The starting design, a 68-residue minibinder with a helix and several β-strands, had no settled position on its target, a universal stress protein from Streptomyces (possibly a single domain of it). Every structure and binding outcome here was computed, and none was measured.

The target's sequence: MYDDGFGAGRVVAGVSGSPASLAALRSAVDQARRSGRPLVAVVAWEPPEGEKLYSRRPDREWALHWETEARVTLARAFEDAVGGVPSDIEVALRVVRGRPGPVLVELAAAPGDLLVIGGHRGPVHRHARRHAWCPVLTVPLRKVPRAQLRALLAAP

The starting binder's sequence: MIKIEIIPLNGKNFRPKEPKEVITQAIEQAQEFIEQGIEQGADGVFNNVEYEGKKYLVSFDFEEEVEQ

A model of the two together, with the target as the first chain:
């Protein structure tokens, strides 16, 4: 497979519902909008006990429940981050079973892709630093200015 | 201000013969995202570059300027 440069890759964003992932999703939407790239928004999920324990006693309804929760997380993330799935860009919603780092890197595999992740350190960051073959944009959780924080703490 | 780091991925102590060539390749891949990321208040951009058979991570960390 070759990259011809004319079909510029996609913007791939990992969504967990955390504040940092919402900031990353906002940034990813803006990136996709400005560059004319499609956006792929991804929630990676696993059974909460982990695949090792799940595989000892597989339970289809249990796994389906958590897949459904992941779909809800993705929809809620768009509502919270940008007021709903944008209609002015191409958006693909992906709910993928697996660990977030590998899932994201595999989806953002084209050299023209951009992977957008929240700025907190963690397994996704560590995995992307080692394995991503496209640029990765890190987006911080917004800092609360010290003056604003003092006002909040002083409120009755 | 942008802090740039080159981190070898295939071994601990590899350094590129021409560090500016590695940085130039990284910028060519990522410049649009760097510019937009700064505008958006992002922490930075990183990408991998293969140079002379070795892989390097190039990290562009966006630092706020210190006010007086």
């Amino acid at each position: 497979m070759y990259d011809d440069g004319f079909g510029a890759g996609r913007v791939v964003a990992g969504v967990s519902g955390s504040p940092a992932s919402l900031a990353a999703l906002r940034s990813a939407v803006d990136q996709a909008r400005r560059s004319g790239r499609p956006l792929v928004a991804v929630v990676a999920w696993e059974p909460p006990e982990g695949e090792k324990l799940y595989s000892r006693r597989p339970d289809r309804e249990w796994a389906l429940h958590w897949e459904t929760e992941a779909r809800v997380t993705l929809a809620r993330a768009f509502e919270d981050a940008v007021g709903g799935v944008p209609s002015d860009i191409e958006v693909a919603l992906r709910v993928v079973r697996g660990r977030p780092g590998p899932v994201l890197v595999e989806l953002a595999a084209a050299p023209g892709d951009l992977l957008v992740i929240g700025g907190h350190r963690g397994p996704v960051h560590r995995h992307a630093r080692r394995h991503a073959w496209c640029p990765v944009l890190t987006v911080p959780l917004r800092k609360v200015p010290r003056a604003q924080l003092r006002a909040l703490l002083a409120a009755p | 201000m942008i802090k740039i780091e080159i981190i070898p991925l295939n071994g601990k102590n590899f350094r590129p013969k021409e560090p500016k060539e590695v940085i130039t390749q990284a910028i060519e891949q990522a410049q649009e995202f760097i510019e937009q990321g700064i505008e958006q208040g992002a922490d930075g951009v990183f990408n991998n570059v293969e140079y002379e058979g070795k892989k390097y991570l190039v990290s562009f960390d966006f630092e706020e300027e210190v006010e007086q």

In trial 1, N47→T likely made the binder far tighter than the starting design. The complex now had a well-defined arrangement, with T47, in the binder's second strand, resting against target P135. Threonine's β-branched side chain favors an extended backbone and offers a methyl group to the proline ring, so it may have both steadied the strand and improved the fit. This variant became the incumbent, the best design so far and the base for further changes.

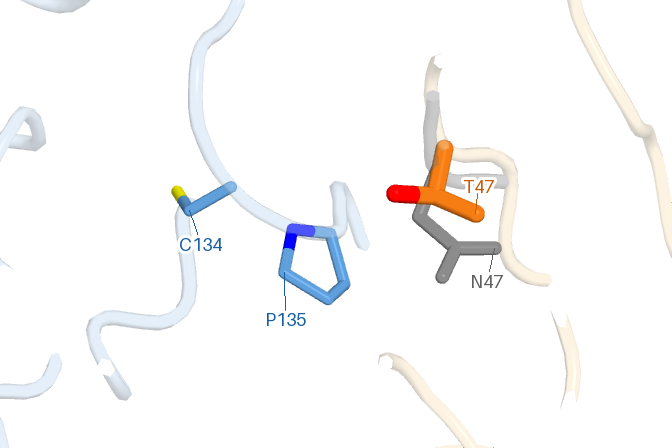
N47→T is shown beside target C134 and P135, with the old side chain gray, the new one orange and target residues blue. The close-ups each come from a single predicted structure, whose polar contacts are dashed; the discussion ignores those that don't recur across predictions.

Trial 2, T47→G, probably gave a much worse binder than the incumbent. Glycine left no side chain to meet target P135, and the binder could no longer be placed reliably. Like asparagine, glycine is a poorer strand former than threonine and lacks its methyl group, which could explain why neither held the complex together. T47 stayed.

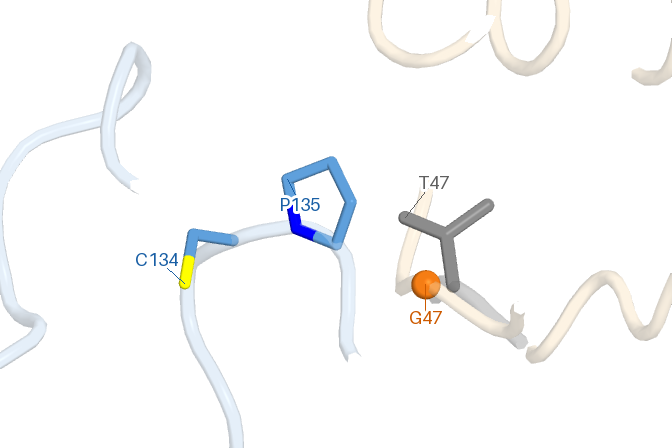
T47→G is shown with target C134 and P135.

When the E32→W variant of trial 3 was set against the incumbent, its predicted binding was inferior. E32, on the binder's helix, had formed a salt bridge with target R37, whereas tryptophan leaned against target S35. That packing apparently did not repay the loss of the charge pair, and glutamate was kept.

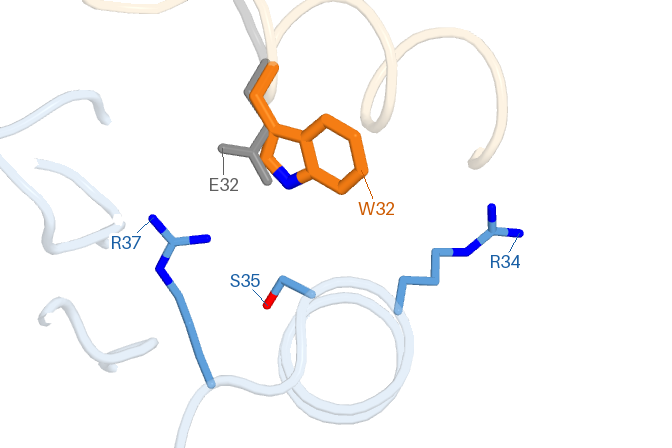
E32→W is shown near target R34, S35 and R37.

In trial 4, the F62→I variant was predicted to engage the target less strongly than the incumbent did. Neither residue at this position in the binder's third strand made a lasting contact with the target, but binder Q40 lost its hydrogen bond to target Q31. An indirect effect through the binder's fold was possible, though the local contacts did not explain the result.

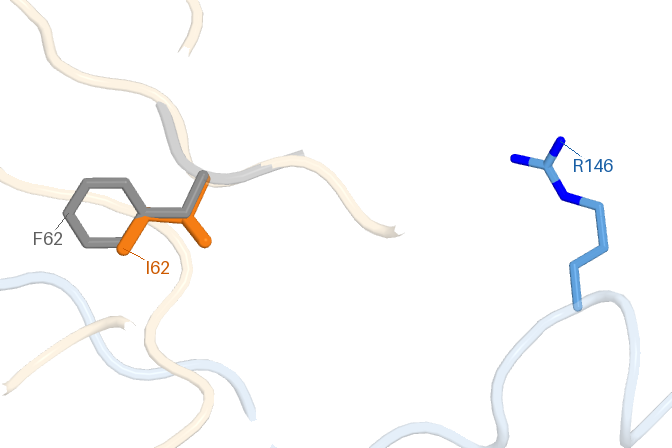
F62→I is shown with target R146.

Trial 5 combined E32→W with K55→E, which likely made the binder looser than the incumbent. The tryptophan gave up the salt bridge to target R37, hydrogen-bonded to target Q31 and lay against R34 and S35. In the third strand, binder K55 had donated a hydrogen bond to the backbone of target R130, which glutamate could not do. Binder F33 also moved from target R37 to Q31, V116 and V136, and binder Q40 lost its packing against target Q31. Since E32→W was unfavorable alone, the share owed to K55→E remained unclear.

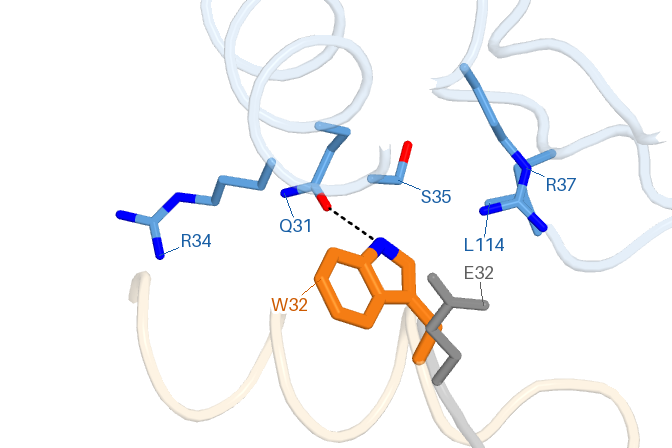
E32→W is shown among target Q31, R34, S35, R37 and L114.

The verdict on F46→I, in trial 6, was probably a much worse binder. In the incumbent, this second-strand phenylalanine nestled among target A128, R129, V136 and T138, while its backbone hydrogen-bonded to that of V136. With isoleucine, no dependable binding mode emerged. Isoleucine is hydrophobic and comfortable in a strand, so the missing ingredient was presumably the reach and flat face of the ring.

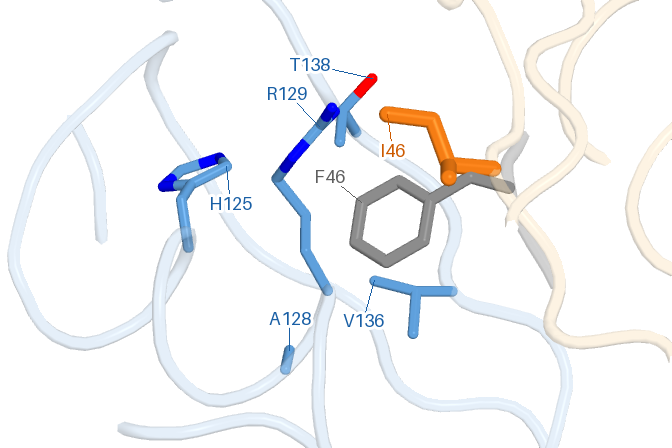
F46→I, with the variant laid onto the earlier design's pose, is shown against target H125, A128, R129, V136 and T138.

Trial 7 compared E32→H with the incumbent and found its computed binding inferior. Histidine only grazed target S35, and the salt bridge to target R37 was gone. Being mostly uncharged at neutral pH, it seemed to offer little in exchange for the carboxylate.

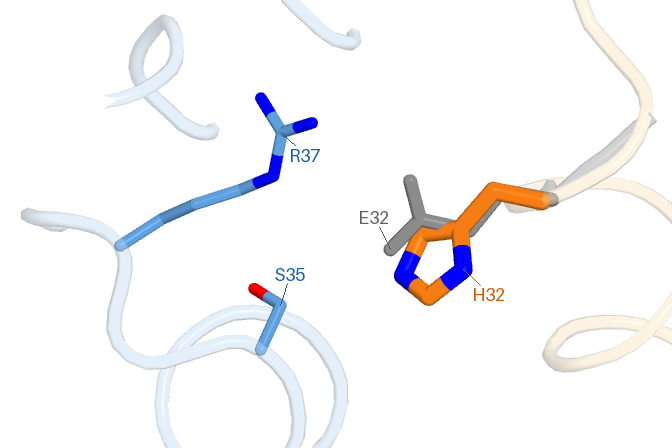
E32→H is shown beside target S35 and R37.

With A42→Q and F46→D in trial 8, the binder was modelled as engaging the target far less strongly than the incumbent did. Binder A42, in the loop before the second strand, had sat against target L137, and binder F46 had filled the patch around target V136. The variant had no clear placement. Burying a carboxylate where the ring had been would be costly, and glutamine may have crowded the loop, but the two effects could not be separated.

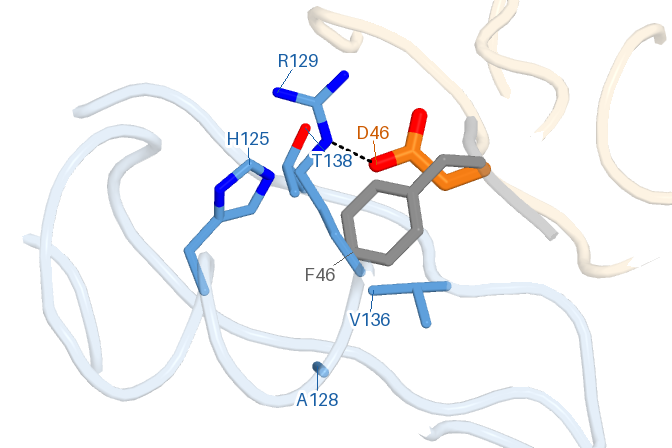
F46→D is shown with target H125, A128, R129, V136 and T138.

In trial 9, Q29→Y together with G41→F likely made the binder far looser. Binder Q29, on the helix, had only brushed target P135, and binder G41, in the loop, had been just as marginal at target P140, yet the docking became uncertain. Glycine can adopt backbone angles that phenylalanine resists, so a distorted turn was one possible cause, although the tyrosine could also have contributed.

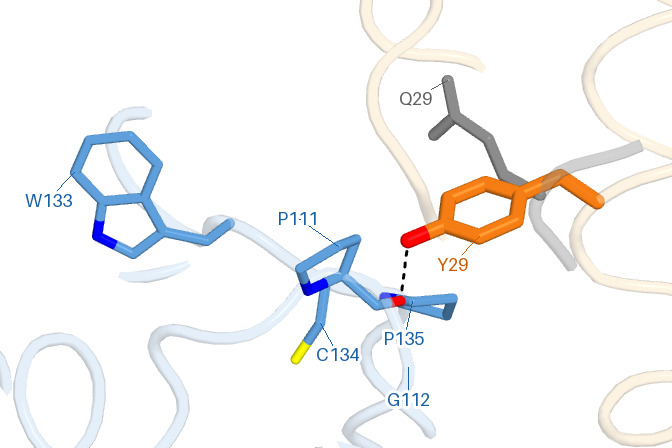
Q29→Y is shown near target P111, G112, W133, C134 and P135.

Trial 10, pairing E39→K with A42→L, probably produced a much worse binder than the incumbent. E39, on the binder's helix, had made a salt bridge with target R34, and binder A42 had fitted against target L137. The variant found no settled position. Lysine would put a positive charge opposite an arginine, while leucine would need more room than alanine, and either could have hurt.

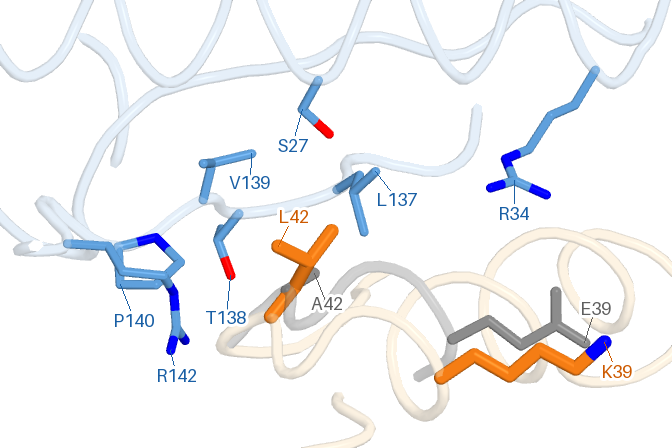
A42→L and E39→K are shown with target S27, R34, L137, T138, V139, P140 and R142.

Set against the incumbent, the trial 11 variant carrying the binder changes Q31→A and D43→M showed superior predicted binding. Helix position 31 had no persistent target contact before or after. In the second strand, binder D43 had touched target T138 and P140 and formed a salt bridge with target K143. Methionine surrendered that bridge but kept the packing and the backbone hydrogen bond with T138, and also reached target G119, H120 and V139. The broader fit of a long, flexible, nonpolar side chain was a plausible explanation, though alanine might also have stabilized the helix. Neither change was tested alone, and both joined T47 in the new incumbent.

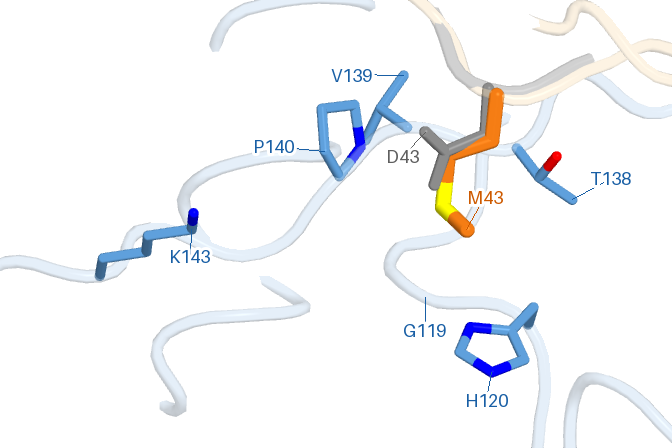
D43→M is shown among target G119, H120, T138, V139, P140 and K143.

In trial 12, the A42→L variant was expected to engage the target far less strongly than this incumbent did. Where alanine had rested on target L137, leucine left the binder without a reliable docking position. The site probably had room for little more than a methyl group, which would also fit the earlier paired changes that put glutamine or leucine there.

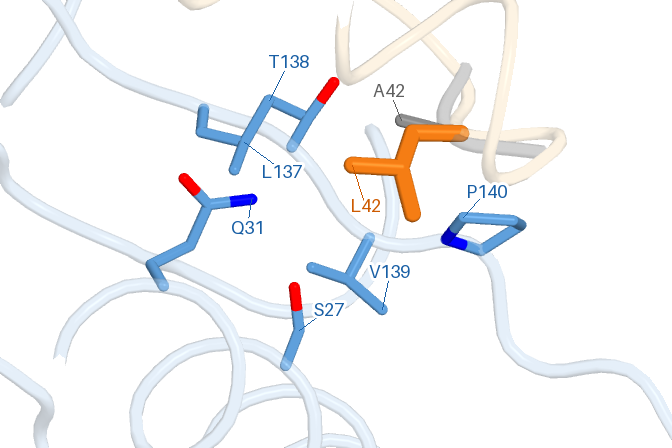
A42→L is shown with target S27, Q31, L137, T138, V139 and P140.

N48→F and L57→W, made together in trial 13, likely loosened binding greatly. Binder N48, in the second strand, had hydrogen-bonded to the backbone of target A132, and binder L57, in the third, had lain against target R129. With both aromatics present, the complex was poorly defined. Phenylalanine could not supply that side-chain hydrogen bond, and the added bulk may have been hard to accommodate, but neither change could be singled out.

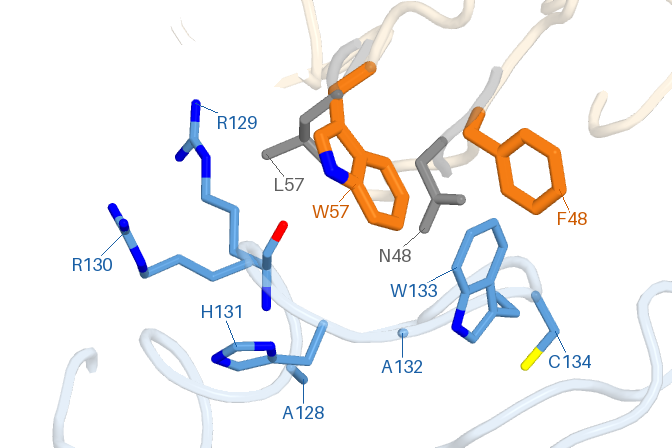
L57→W and N48→F are shown along target residues A128 through C134.

Trial 14, Q36→T, probably yielded a better binder. Glutamine at this helix position had simply rested against target Q31, whereas threonine hydrogen-bonded to it and made contact with target R34. The shorter side chain may have held its hydroxyl at a more useful distance, with less flexibility to lose on binding. T36 was carried forward with A31, M43 and T47 as the incumbent.

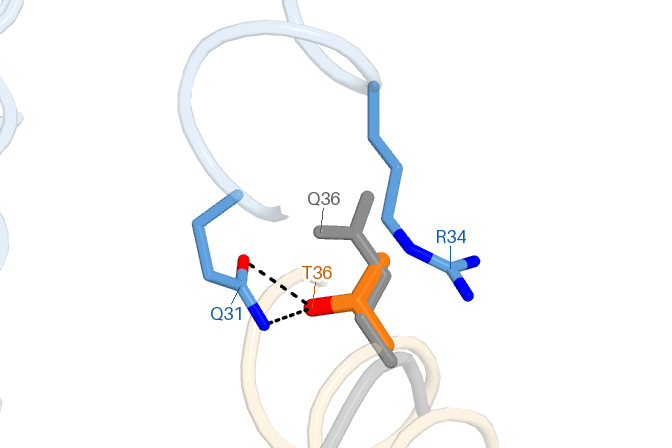
Q36→T is shown beside target Q31 and R34.

Compared with that incumbent, A30→W in trial 15 had inferior modelled binding. Both residues at this helix position contacted target P135, but with tryptophan, binder T47 lost its hold on the proline. Binder Q29 gained contact with P135, and binder N48 and K55 gained hydrogen bonds to the backbones of target R129 and R130, respectively. The large ring seemed to have rearranged the interface at a cost these gains did not cover.

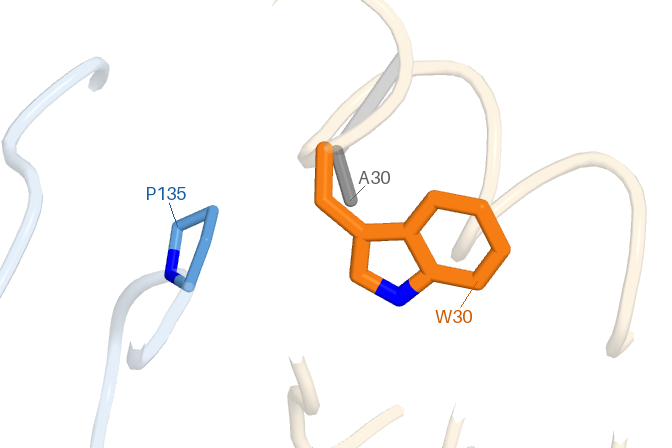
A30→W is shown against target P135.

The Q29→L variant of trial 16 was predicted to engage the target about as strongly as the incumbent did. Leucine, like glutamine, only skimmed target P135, suggesting that the position was too peripheral for extra hydrophobicity to count. Q29 was retained.

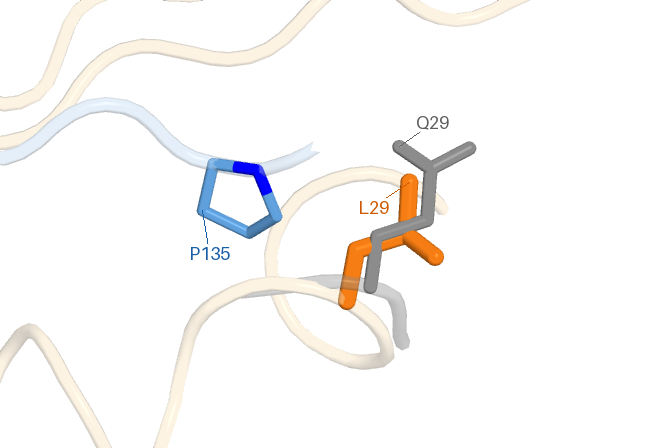
Q29→L is shown near target P135.

In trial 17, E32→Y with L57→Q likely left the binder neither appreciably tighter nor looser. Tyrosine traded the salt bridge to target R37 for contacts with target F6 and S35 and a hydrogen bond to the backbone of target R34. Glutamine stayed against target R129 and added hydrogen bonds to its side chain and backbone, and binder N48 also bonded to that backbone. These gains may have offset the lost charge pair, though which change compensated was unresolved. The incumbent stood.

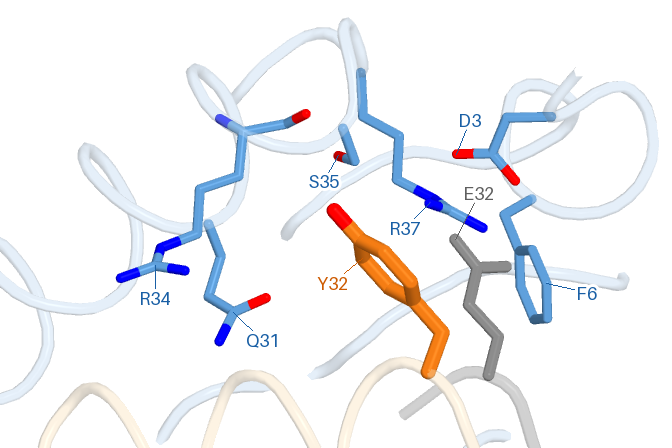
E32→Y is shown among target D3, F6, Q31, R34, S35 and R37.

For T36→Y plus F46→I, in trial 18, the reading was probably a much worse binder. Tyrosine hydrogen-bonded to target D30 and spread across D30, Q31, R34 and L137. Isoleucine kept the backbone bond to target V136 and contacts with R129 and V136, but no longer reached A128 or T138. The whole binder shifted, bringing its E5 into a salt bridge with target R129, its I7 against the same arginine and its L9 against target H131. Meanwhile binder A30 left target P135, and binder E32 and F33 left target R37. F46→I had been damaging alone and may have sufficed here, so the effect of tyrosine remained unknown.

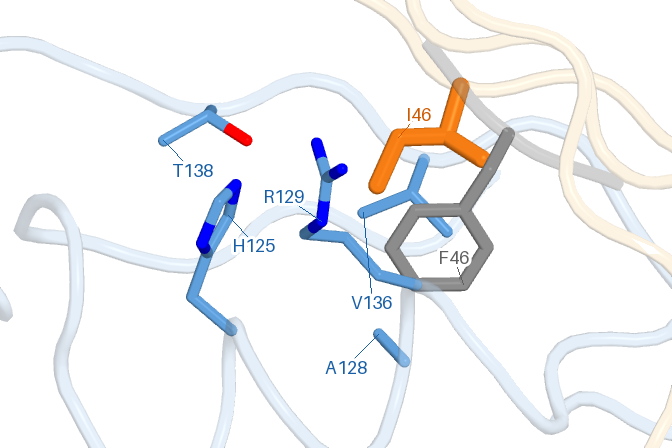
F46→I is shown with target H125, A128, R129, V136 and T138.

When F33→I was weighed against the incumbent in trial 19, its predicted binding was inferior. From the binder's helix, phenylalanine had spanned target R37, L114 and P135, while isoleucine met only target L114 and L137. The salt bridge from binder E32 to target R37 disappeared too, as did the contact between binder V45 and target L137. The ring may have helped position the arginine for its partner, and F33 was kept.

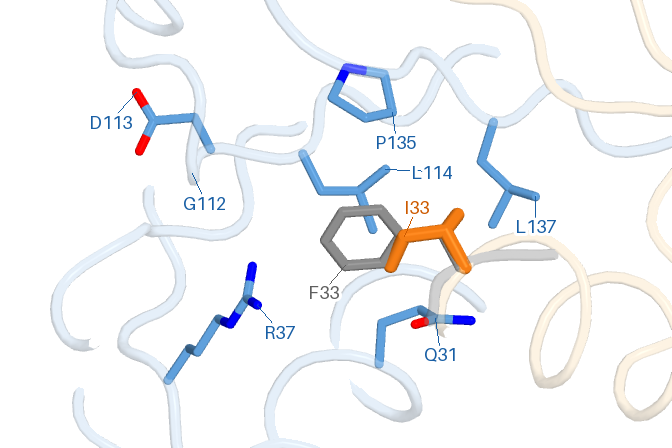
F33→I is shown among target Q31, R37, G112, D113, L114, P135 and L137.

The best design overall was the one from trial 14, carrying Q31→A, Q36→T, D43→M and N47→T. It had a confidently modelled interface and was predicted to bind far better than the start.

Its sequence: MIKIEIIPLNGKNFRPKEPKEVITQAIEQAAEFIETGIEQGAMGVFTNVEYEGKKYLVSFDFEEEVEQ

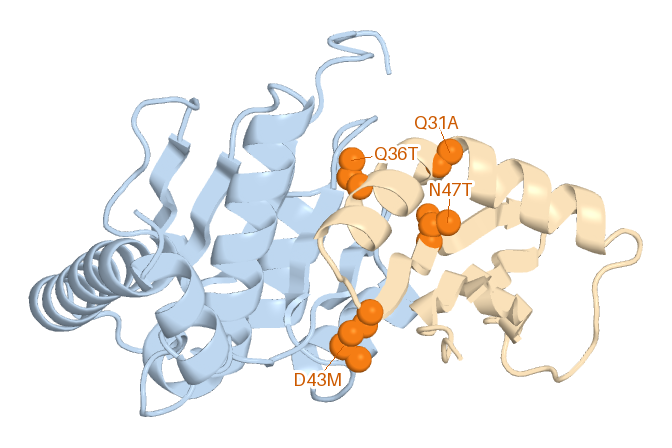
The whole final complex is shown with the target pale blue, the binder pale orange and the side chains that differ from the start as orange spheres.

Taken together, the predictions favored a binder that laid its second strand along the target's, with backbone hydrogen bonds from binder M43 and G44 to target T138 and from binder F46 to target V136. On that strand they favored an aromatic ring at 46 and a small β-branched threonine at 47, against target P135. A long nonpolar side chain at 43 was favored too, though tested only alongside binder A31. Binder V45 lay on target L137, binder N48 bonded to the backbone of target A132, and binder L57 met target R129.

On the binder's helix, the predictions favored a small residue at 30, phenylalanine at 33 and a short hydrogen-bonding side chain at 36, facing target Q31. Binder Q40 bonded to target S27, D30 and Q31, and the binder's glutamates at 32 and 39 paired with target R37 and R34. Glutamate was the safest choice at 32, with tyrosine matching it when accompanied by L57→Q.

The predictions argued against bulk at binder positions 30 and 42, glycine or asparagine at 47, and isoleucine in place of phenylalanine at 33, 46 or even the noncontacting 62. Charge reversals at 39 and 55, and aromatics at 29, 41, 48 and 57, were suspect only as parts of paired changes. Large side chains often added contacts without improving predicted binding, so a close fit that preserved the strand pairing appeared to matter more than size.